Editing a nanobody against a bacterial peptidoglycan-binding protein

The target was a peptidoglycan-binding protein from an Oscillospiraceae bacterium, or possibly one domain of it: MIEVLKANGTPVRNLQTMLREINFFYNILPEVIVDGIFDEITKKAVMGFQKRFNLNETGEVDIITFEKIVEEYKRAINNENIS

The starting binder was a nanobody (VHH): QVQLQESGGGLVQAGGSLRLSCAASGRTSDIESTGWFRQAPGKEREFVATIYRIPDVTYYTDSVKGRFTISRDNAKNTVYLQMNSLKPDDTAVYYCAALTGPGSSFFDPNNDLYWGQGTQVTVSS

This is the structural model for those sequences.
């Protein structure tokens, strides 16, 4: 939530957290550090996600990409409930 | 079913502020996310901002980042768009939309998507 209020666009920590949780479940993306910095590793993770889910592989988080990330994050956290 | 009603539009000078409201009624507990879109004359409707219930995150289009803030009051079933530092290019009819149901997308016609009727925002130079 705190990253939602940052002036420079999409809250990068929230994005990185969602991508990391998706990758824990699917193991399909580069390992992303949750540091709030949109770096090259974060961009490659977005591109990998876009490729896996048949989105335009831009490395930029447009609304369509963001919606799909949220959807897959919800699936990942629901499927991690056993352990 | 969900019904949405926008309000708060009007005429404002550049640099001014407006607060739009999107009041929801009906099966409001089914709403997964609420978004704002806008349509200027002769243009396609474009995405502005969205707020999700779970996870509790927001997303903004680049042209409004730092100027607009989306928020939600669950007790009133209302989503707000606070628009600051308004520019003439922000002139449009603003629509709110609600997604219900899991796996929903504003851009997938197979989802349960509900629209308001729009409110006009006019920013004069």
């Amino acid at each position: 939530m705190i990253e939602v209020l940052k002036a420079n666009g999409t809250p990068v920590r929230n994005l990185q957290t969602m991508l990391r949780e998706i990758n824990f479940f699917y193991n399909i993306l580069p390992e992303v550090i949750v540091d709030g910095i949109f770096d090259e590793i974060t961009k490659k993770a977005v591109m990998g996600f876009q490729k896996r889910f048949n989105l335009n592989e831009t490395g930029e988080v447009d609304i369509i990409t963001f919606e799909k990330i949220v959807e897959e994050y919800k699936r990942a956290i629901n499927n991690e409930n056993i352990s | 079913q969900v019904q949405l009603q926008e309000s708060g539009g009007g005429l404002v000078q550049a640099g001014g502020s407006l607060r739009l409201s999107c009041a929801a009624s009906g099966r409001t507990s089914d709403i997964e996310s609420t978004g704002w879109f806008r349509q200027a004359p002769g243009k396609e409707r474009e995405f502005v901002a969205t707020i999700y219930r779970i996870p509790d995150v927001t997303y903004y289009t680049d042209s409004v980042k730092g100027r607009f803030t989306i928020s939600r009051d669950n007790a009133k079933n209302t989503v707000y768009l606070q628009m600051n530092s308004l520019k003439p290019d922000d002139t449009a009819v603003y629509y709110c939309a609600a997604l219900t149901g899991p796996g929903s997308s504003f851009f997938d016609p197979n989802n349960d998507l509900y629209w308001g009727q729009g409110t006009q925002v006019t920013v004069s130079s």

The site was largely helical, with the target's hydrophobic I63, I64, F66, V70 and Y73 lying beside its charged E67 and K74. The binder covered it with Y52, P55, V57 and Y59 from CDR2, S105, F106 and F107 from CDR3, E32 from CDR1 and F47 from the framework. Numbering is sequential along each chain and follows no antibody scheme. None of these binders was made or assayed, and all structures and outcomes are predictions. In each round, a script edited the best design so far, called the parent sequence.

Round 1 combined E32Q in CDR1 with F107Q in CDR3, and the calculation strongly disfavored it. E32 had formed a salt bridge with target K74, while F107 had rested against target I63, I64 and E67. The glutamines removed a charge and a hydrophobic ring, and the binder could no longer be placed reliably. Either loss could have been responsible.

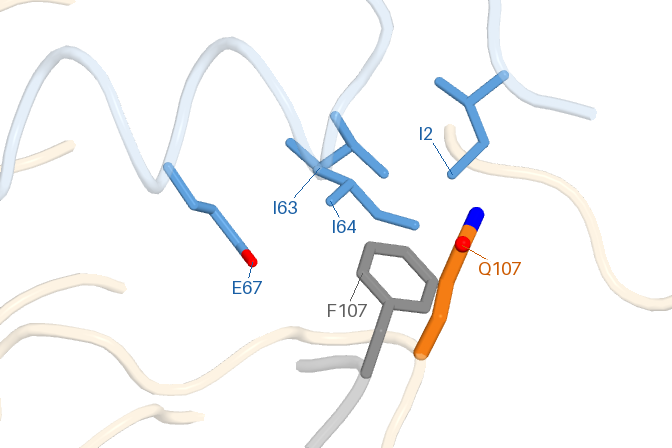
F107Q is shown near target I63, I64 and E67, with the old side chain gray, the new one orange and target residues blue. In every panel, a dashed line is a polar contact in that particular model; the text counts only contacts that most of the models share.

Round 2, T58E in CDR2, outperformed the parent sequence in silico. Threonine and glutamate both merely grazed target F66, so the contacts did not explain the benefit of the added negative charge. E58 was carried forward.

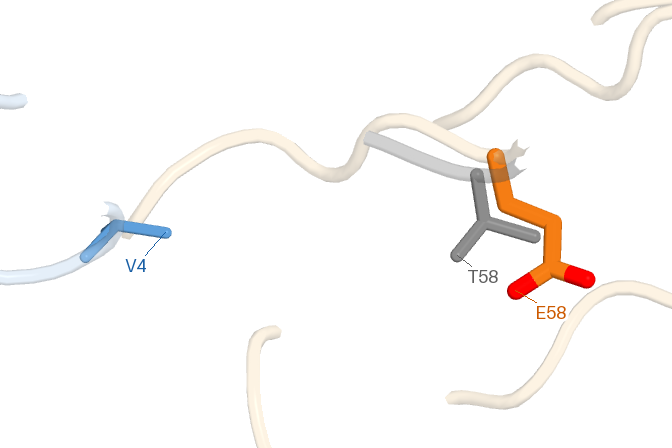
T58E is shown with target V4.

Round 3 made Y52T in CDR2, which underperformed in silico. Threonine still met target F66 and V70, as tyrosine had, but the pose shifted. Binder T50 and V57 reached target F66 and M18, respectively, and binder R53 gained a backbone hydrogen bond to target K74. Meanwhile, binder P55 lost target V70, and binder F107 lost target E67. The small side chain probably replaced the ring's broad surface poorly, and Y52 stayed.

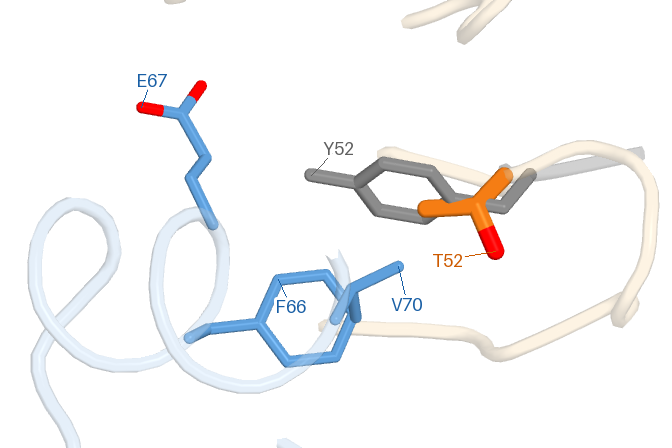
Y52T is shown with target F66, E67 and V70.

Round 4 joined E58F in CDR2 to F106H and F107K in CDR3, and was heavily disfavored by the calculation. E58 had been peripheral, and F106 had bonded to target E67 through its backbone, which histidine could also do. Lysine, however, brought a charge where F107 had covered the target's two isoleucines. That made it a plausible culprit, though no dependable complex emerged to check this.

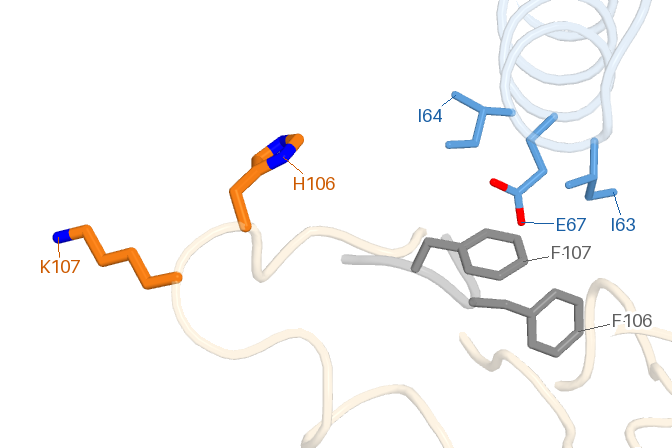
F106H and F107K are overlaid on the parent pose near target I63, I64 and E67.

In round 5, the CDR2 edits Y52W and P55A underperformed badly in silico. Y52 had lain against target F66 and V70, and P55 against target V70, Y73 and K74. The variant had no trustworthy placement. Tryptophan may have crowded the site, or alanine may have loosened a loop that proline had stiffened.

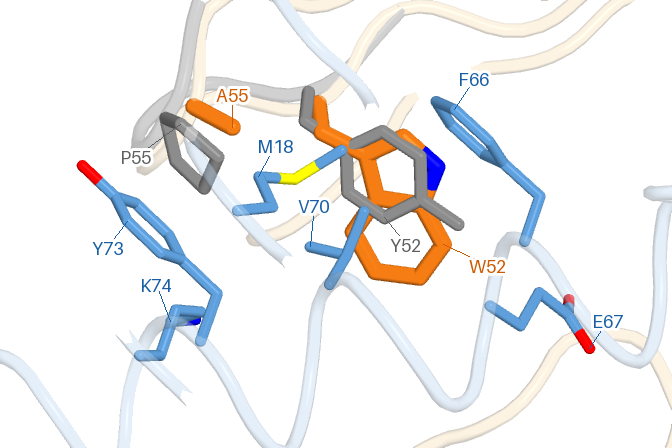
P55A and Y52W are overlaid on the parent pose near target F66, V70, Y73 and K74.

Round 6 paired Y59E in CDR2 with S105T in CDR3, and the calculation sharply disfavored the pair. Y59 had hydrogen-bonded to the backbone of target V61 and I63, contacting D62 and F66 there too, while S105 had hydrogen-bonded to target E67. The new binding mode was uncertain. Glutamate near the target's acidic D62 seemed a poor substitute for a ring, but threonine's extra methyl could also have interfered.

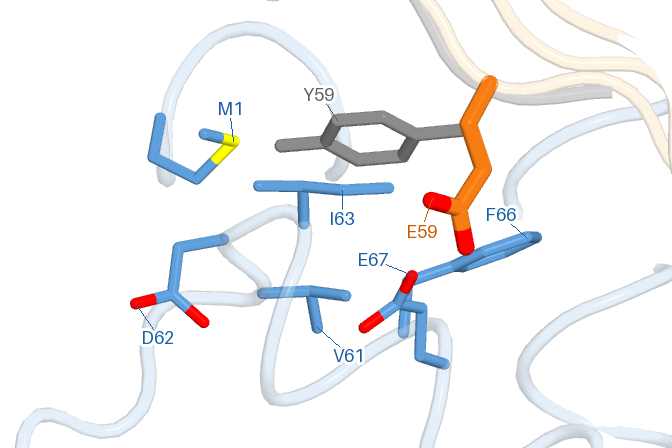
Y59E is overlaid on the parent pose near target V61, D62, I63 and F66.

Round 7 put G103P and F107P into CDR3 and greatly underperformed in silico. G103 had only brushed target E71, whereas F107 had covered target I63 and I64. No convincing complex formed, perhaps because the ring was gone or because the prolines distorted the loop.

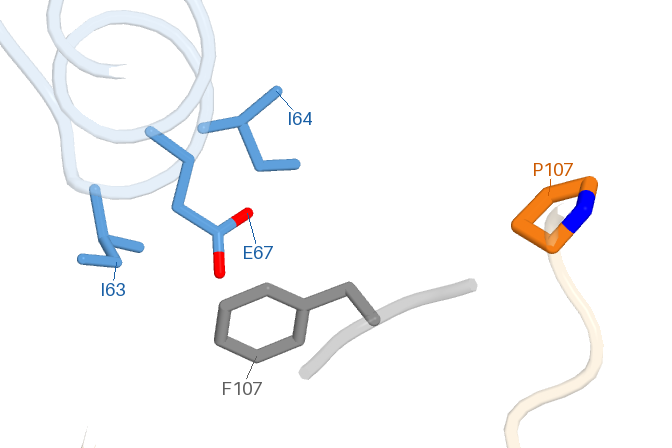
F107P is overlaid on the parent pose near target I63, I64 and E67.

Round 8, with Y52L, P55V and V57H in CDR2, was strongly disfavored by the calculation. Y52 and P55 had shared the patch around target V70, and V57 had touched target N14 and F66. Reshaping all three left the binder's position unresolved, with no single edit identifiable as the cause.

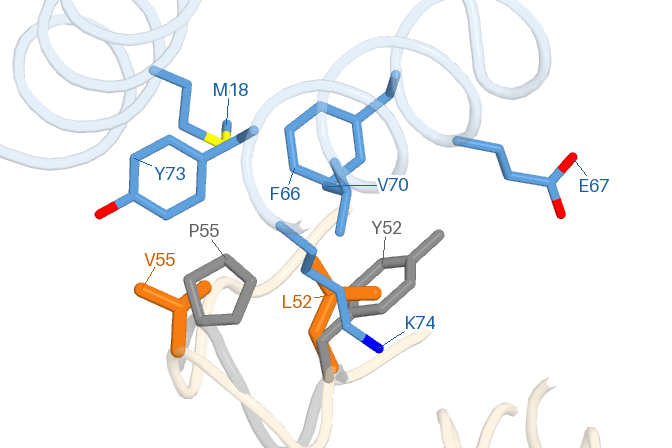
P55V and Y52L are overlaid on the parent pose near target F66, V70, Y73 and K74.

Round 9 brought Y52V together with L99R and S105N in CDR3, and underperformed by a wide margin in silico. Valine removed the ring from target F66 and V70. The other edits enlarged side chains near target E67, which L99 had skimmed and S105 had bonded. Arginine could in principle pair with that glutamate, but no reliable arrangement was found.

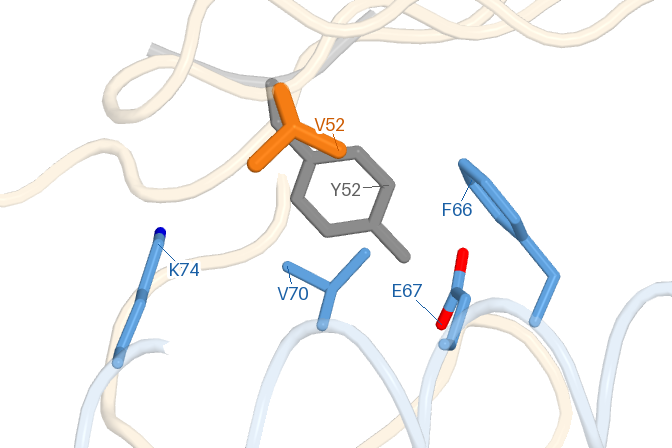
Y52V is shown with target F66, E67, V70 and K74.

Round 10 tried Y52L with S105V, which the calculation heavily disfavored. Leucine lacked the flat ring that had met target F66 and V70, and valine lacked the hydroxyl that had bonded to target E67. The binder found no settled position, suggesting that hydrophobicity alone was not enough.

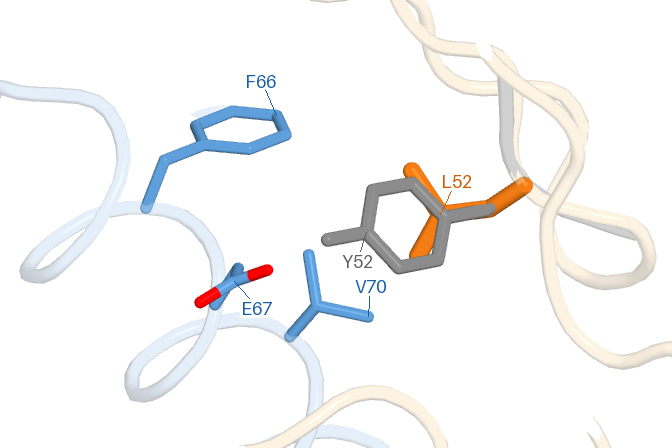
Y52L is overlaid on the parent pose near target F66, E67 and V70.

In round 11, Y59W alone severely underperformed in silico. Tyrosine had fitted against target V61, D62, I63 and F66, while the tryptophan variant could not be placed with confidence. The larger ring apparently did not suit these surroundings. The parent sequence still carried only T58E.

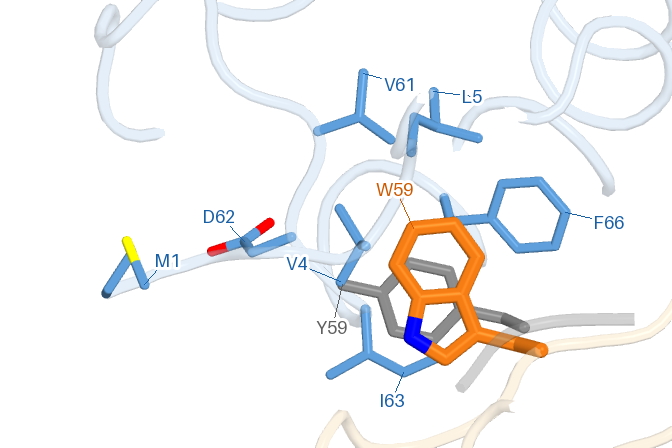
Y59W is shown with target V61, D62, I63 and F66.

Round 12 combined D56N and Y59W in CDR2 with F107L in CDR3, and was favored by the calculation. D56 had lacked a steady partner, but the neutral N56 touched target A7. W59 kept target V61 and F66, including the hydrogen bond to the V61 backbone, and traded target D62 and I63 for the nonpolar P11, V12 and L15. L107 held target I63 and I64 but gave up target E67. Binder T50 also gained target I63 and F66, and binder V57 gained target M18.

Since Y59W alone had fared so poorly, one or both companion edits presumably let the binder accommodate the larger ring. All three entered the parent sequence.

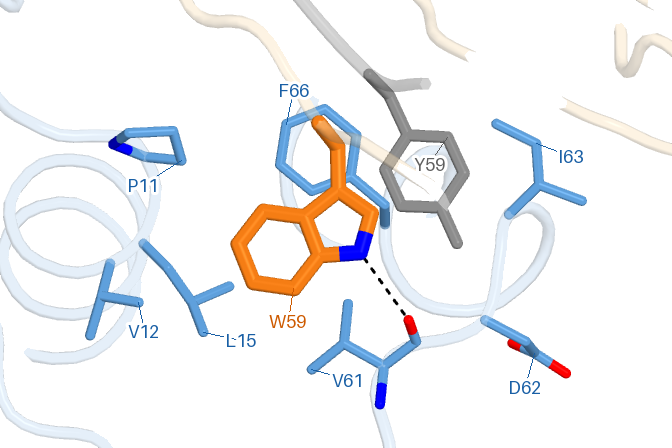
Y59W is shown with target P11, V12, L15, V61 and F66.

Round 13 changed CDR3 with S104I, S105T and F106S, and greatly underperformed in silico. This stretch had gathered around target E67, with S104 grazing it and both S105 and the F106 backbone hydrogen-bonding to it. F106 had also leaned on target I63. The new complex was poorly defined, possibly because branched side chains disturbed those bonds or because serine could not replace the ring.

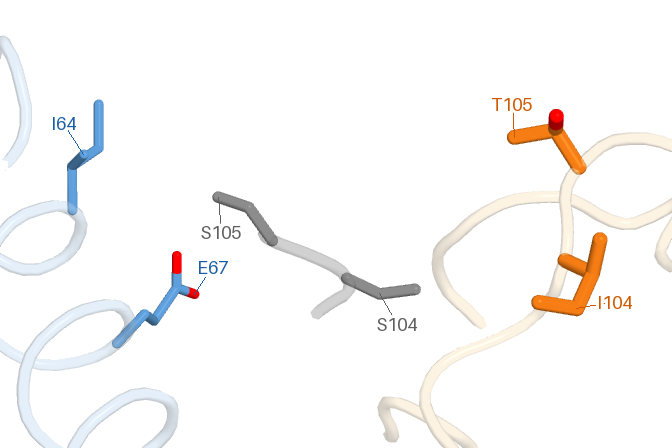
S104I and S105T are overlaid on the parent pose near target I64 and E67.

Round 14 made Y52W, W59F and F106L, a set strongly disfavored by the calculation. The edits enlarged the ring over target F66 and V70, shrank the one reaching target P11, V12 and L15, and removed the one beside target I63. All three residues remained hydrophobic, yet no credible pose resulted, which suggested that shape mattered.

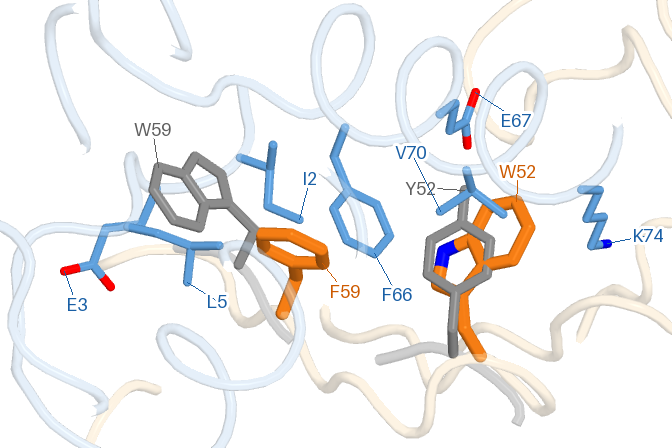
W59F and Y52W are shown with target residues including L5, F66 and V70.

In round 15, T50V and R53K in CDR2 outperformed the parent sequence in silico. V50 touched target I63 and F66, as threonine had, but offered these nonpolar residues a methyl in place of a hydroxyl. Neither arginine nor lysine at binder position 53 made a lasting contact. Valine was thus the likelier contributor, though it was never tried alone. Both edits were kept.

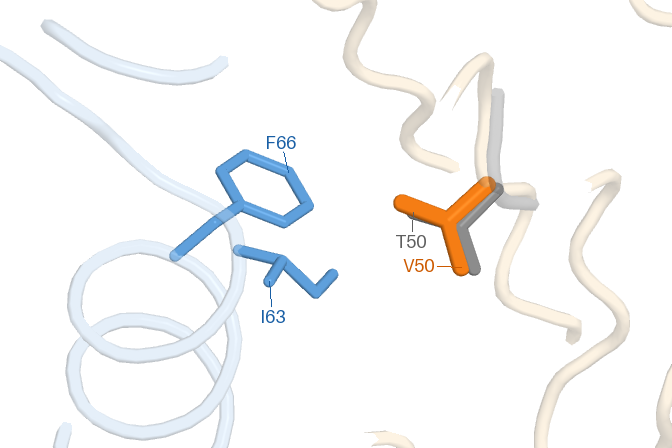
T50V is shown with target I63 and F66.

Round 16, L99N in CDR3, was sharply disfavored by the calculation. Leucine had made only glancing contact with target E67, too little to explain why the variant lacked a reliable pose. It may have supported the loop from within, in a way that polar asparagine could not.

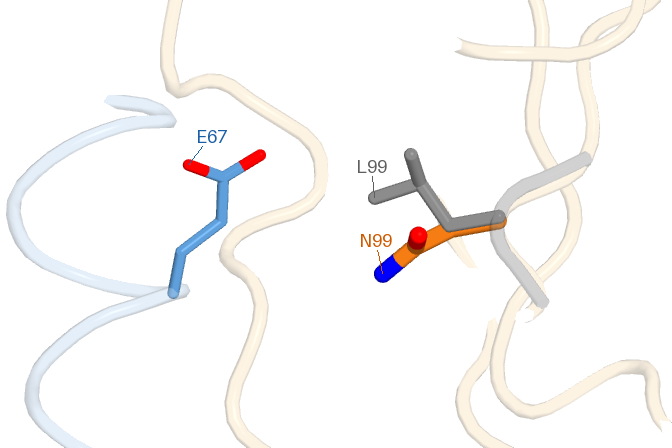
L99N is overlaid on the parent pose near target E67.

Round 17 paired E32L with Y52S and underperformed badly in silico. Leucine could not form the salt bridge to target K74, and serine offered little of tyrosine's surface to target F66 and V70. Either could explain the uncertain placement, and neither was kept.

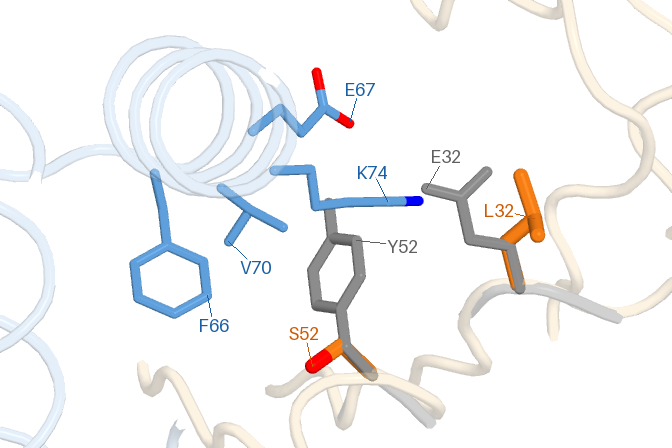
Y52S and E32L are overlaid on the parent pose near target F66, V70 and K74.

The best design overall came from round 15: QVQLQESGGGLVQAGGSLRLSCAASGRTSDIESTGWFRQAPGKEREFVAVIYKIPNVEWYTDSVKGRFTISRDNAKNTVYLQMNSLKPDDTAVYYCAALTGPGSSFLDPNNDLYWGQGTQVTVSS

It carried T50V, R53K, D56N, T58E, Y59W and F107L, and far outperformed the starting binder in silico, although its interface was predicted with only moderate confidence. In that model, binder P55 also reached target L5 and framework Y60 met target P11, while N56 was no longer among the binder's steady contacts.

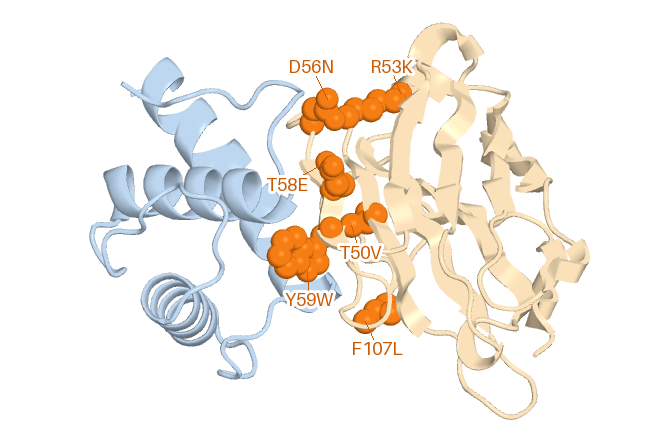
The whole final complex is shown with the target pale blue, the binder pale orange and side chains that differ from the start as orange spheres.

Against this target, the predictions favored a closely fitted hydrophobic surface with a few polar anchors. Binder V50, Y52, V57 and W59 surrounded target F66, and binder P55 extended the cover to target V70 and Y73. Binder F47, F106 and L107 gathered on target I63. The anchors were an acid at binder position 32 for target K74, and the small S105 and the F106 backbone for target E67, though these were only ever edited alongside other positions.

The predictions favored keeping tyrosine at binder position 52 and leucine at 99, with phenylalanine or leucine at 107. Position 59 suited a ring able to donate a hydrogen bond, but tryptophan was favored only in the company of N56 and L107. Designs with charged or polar replacements for the hydrophobic contact residues, or with added prolines in CDR3, were disfavored, so the predictions argued for avoiding them.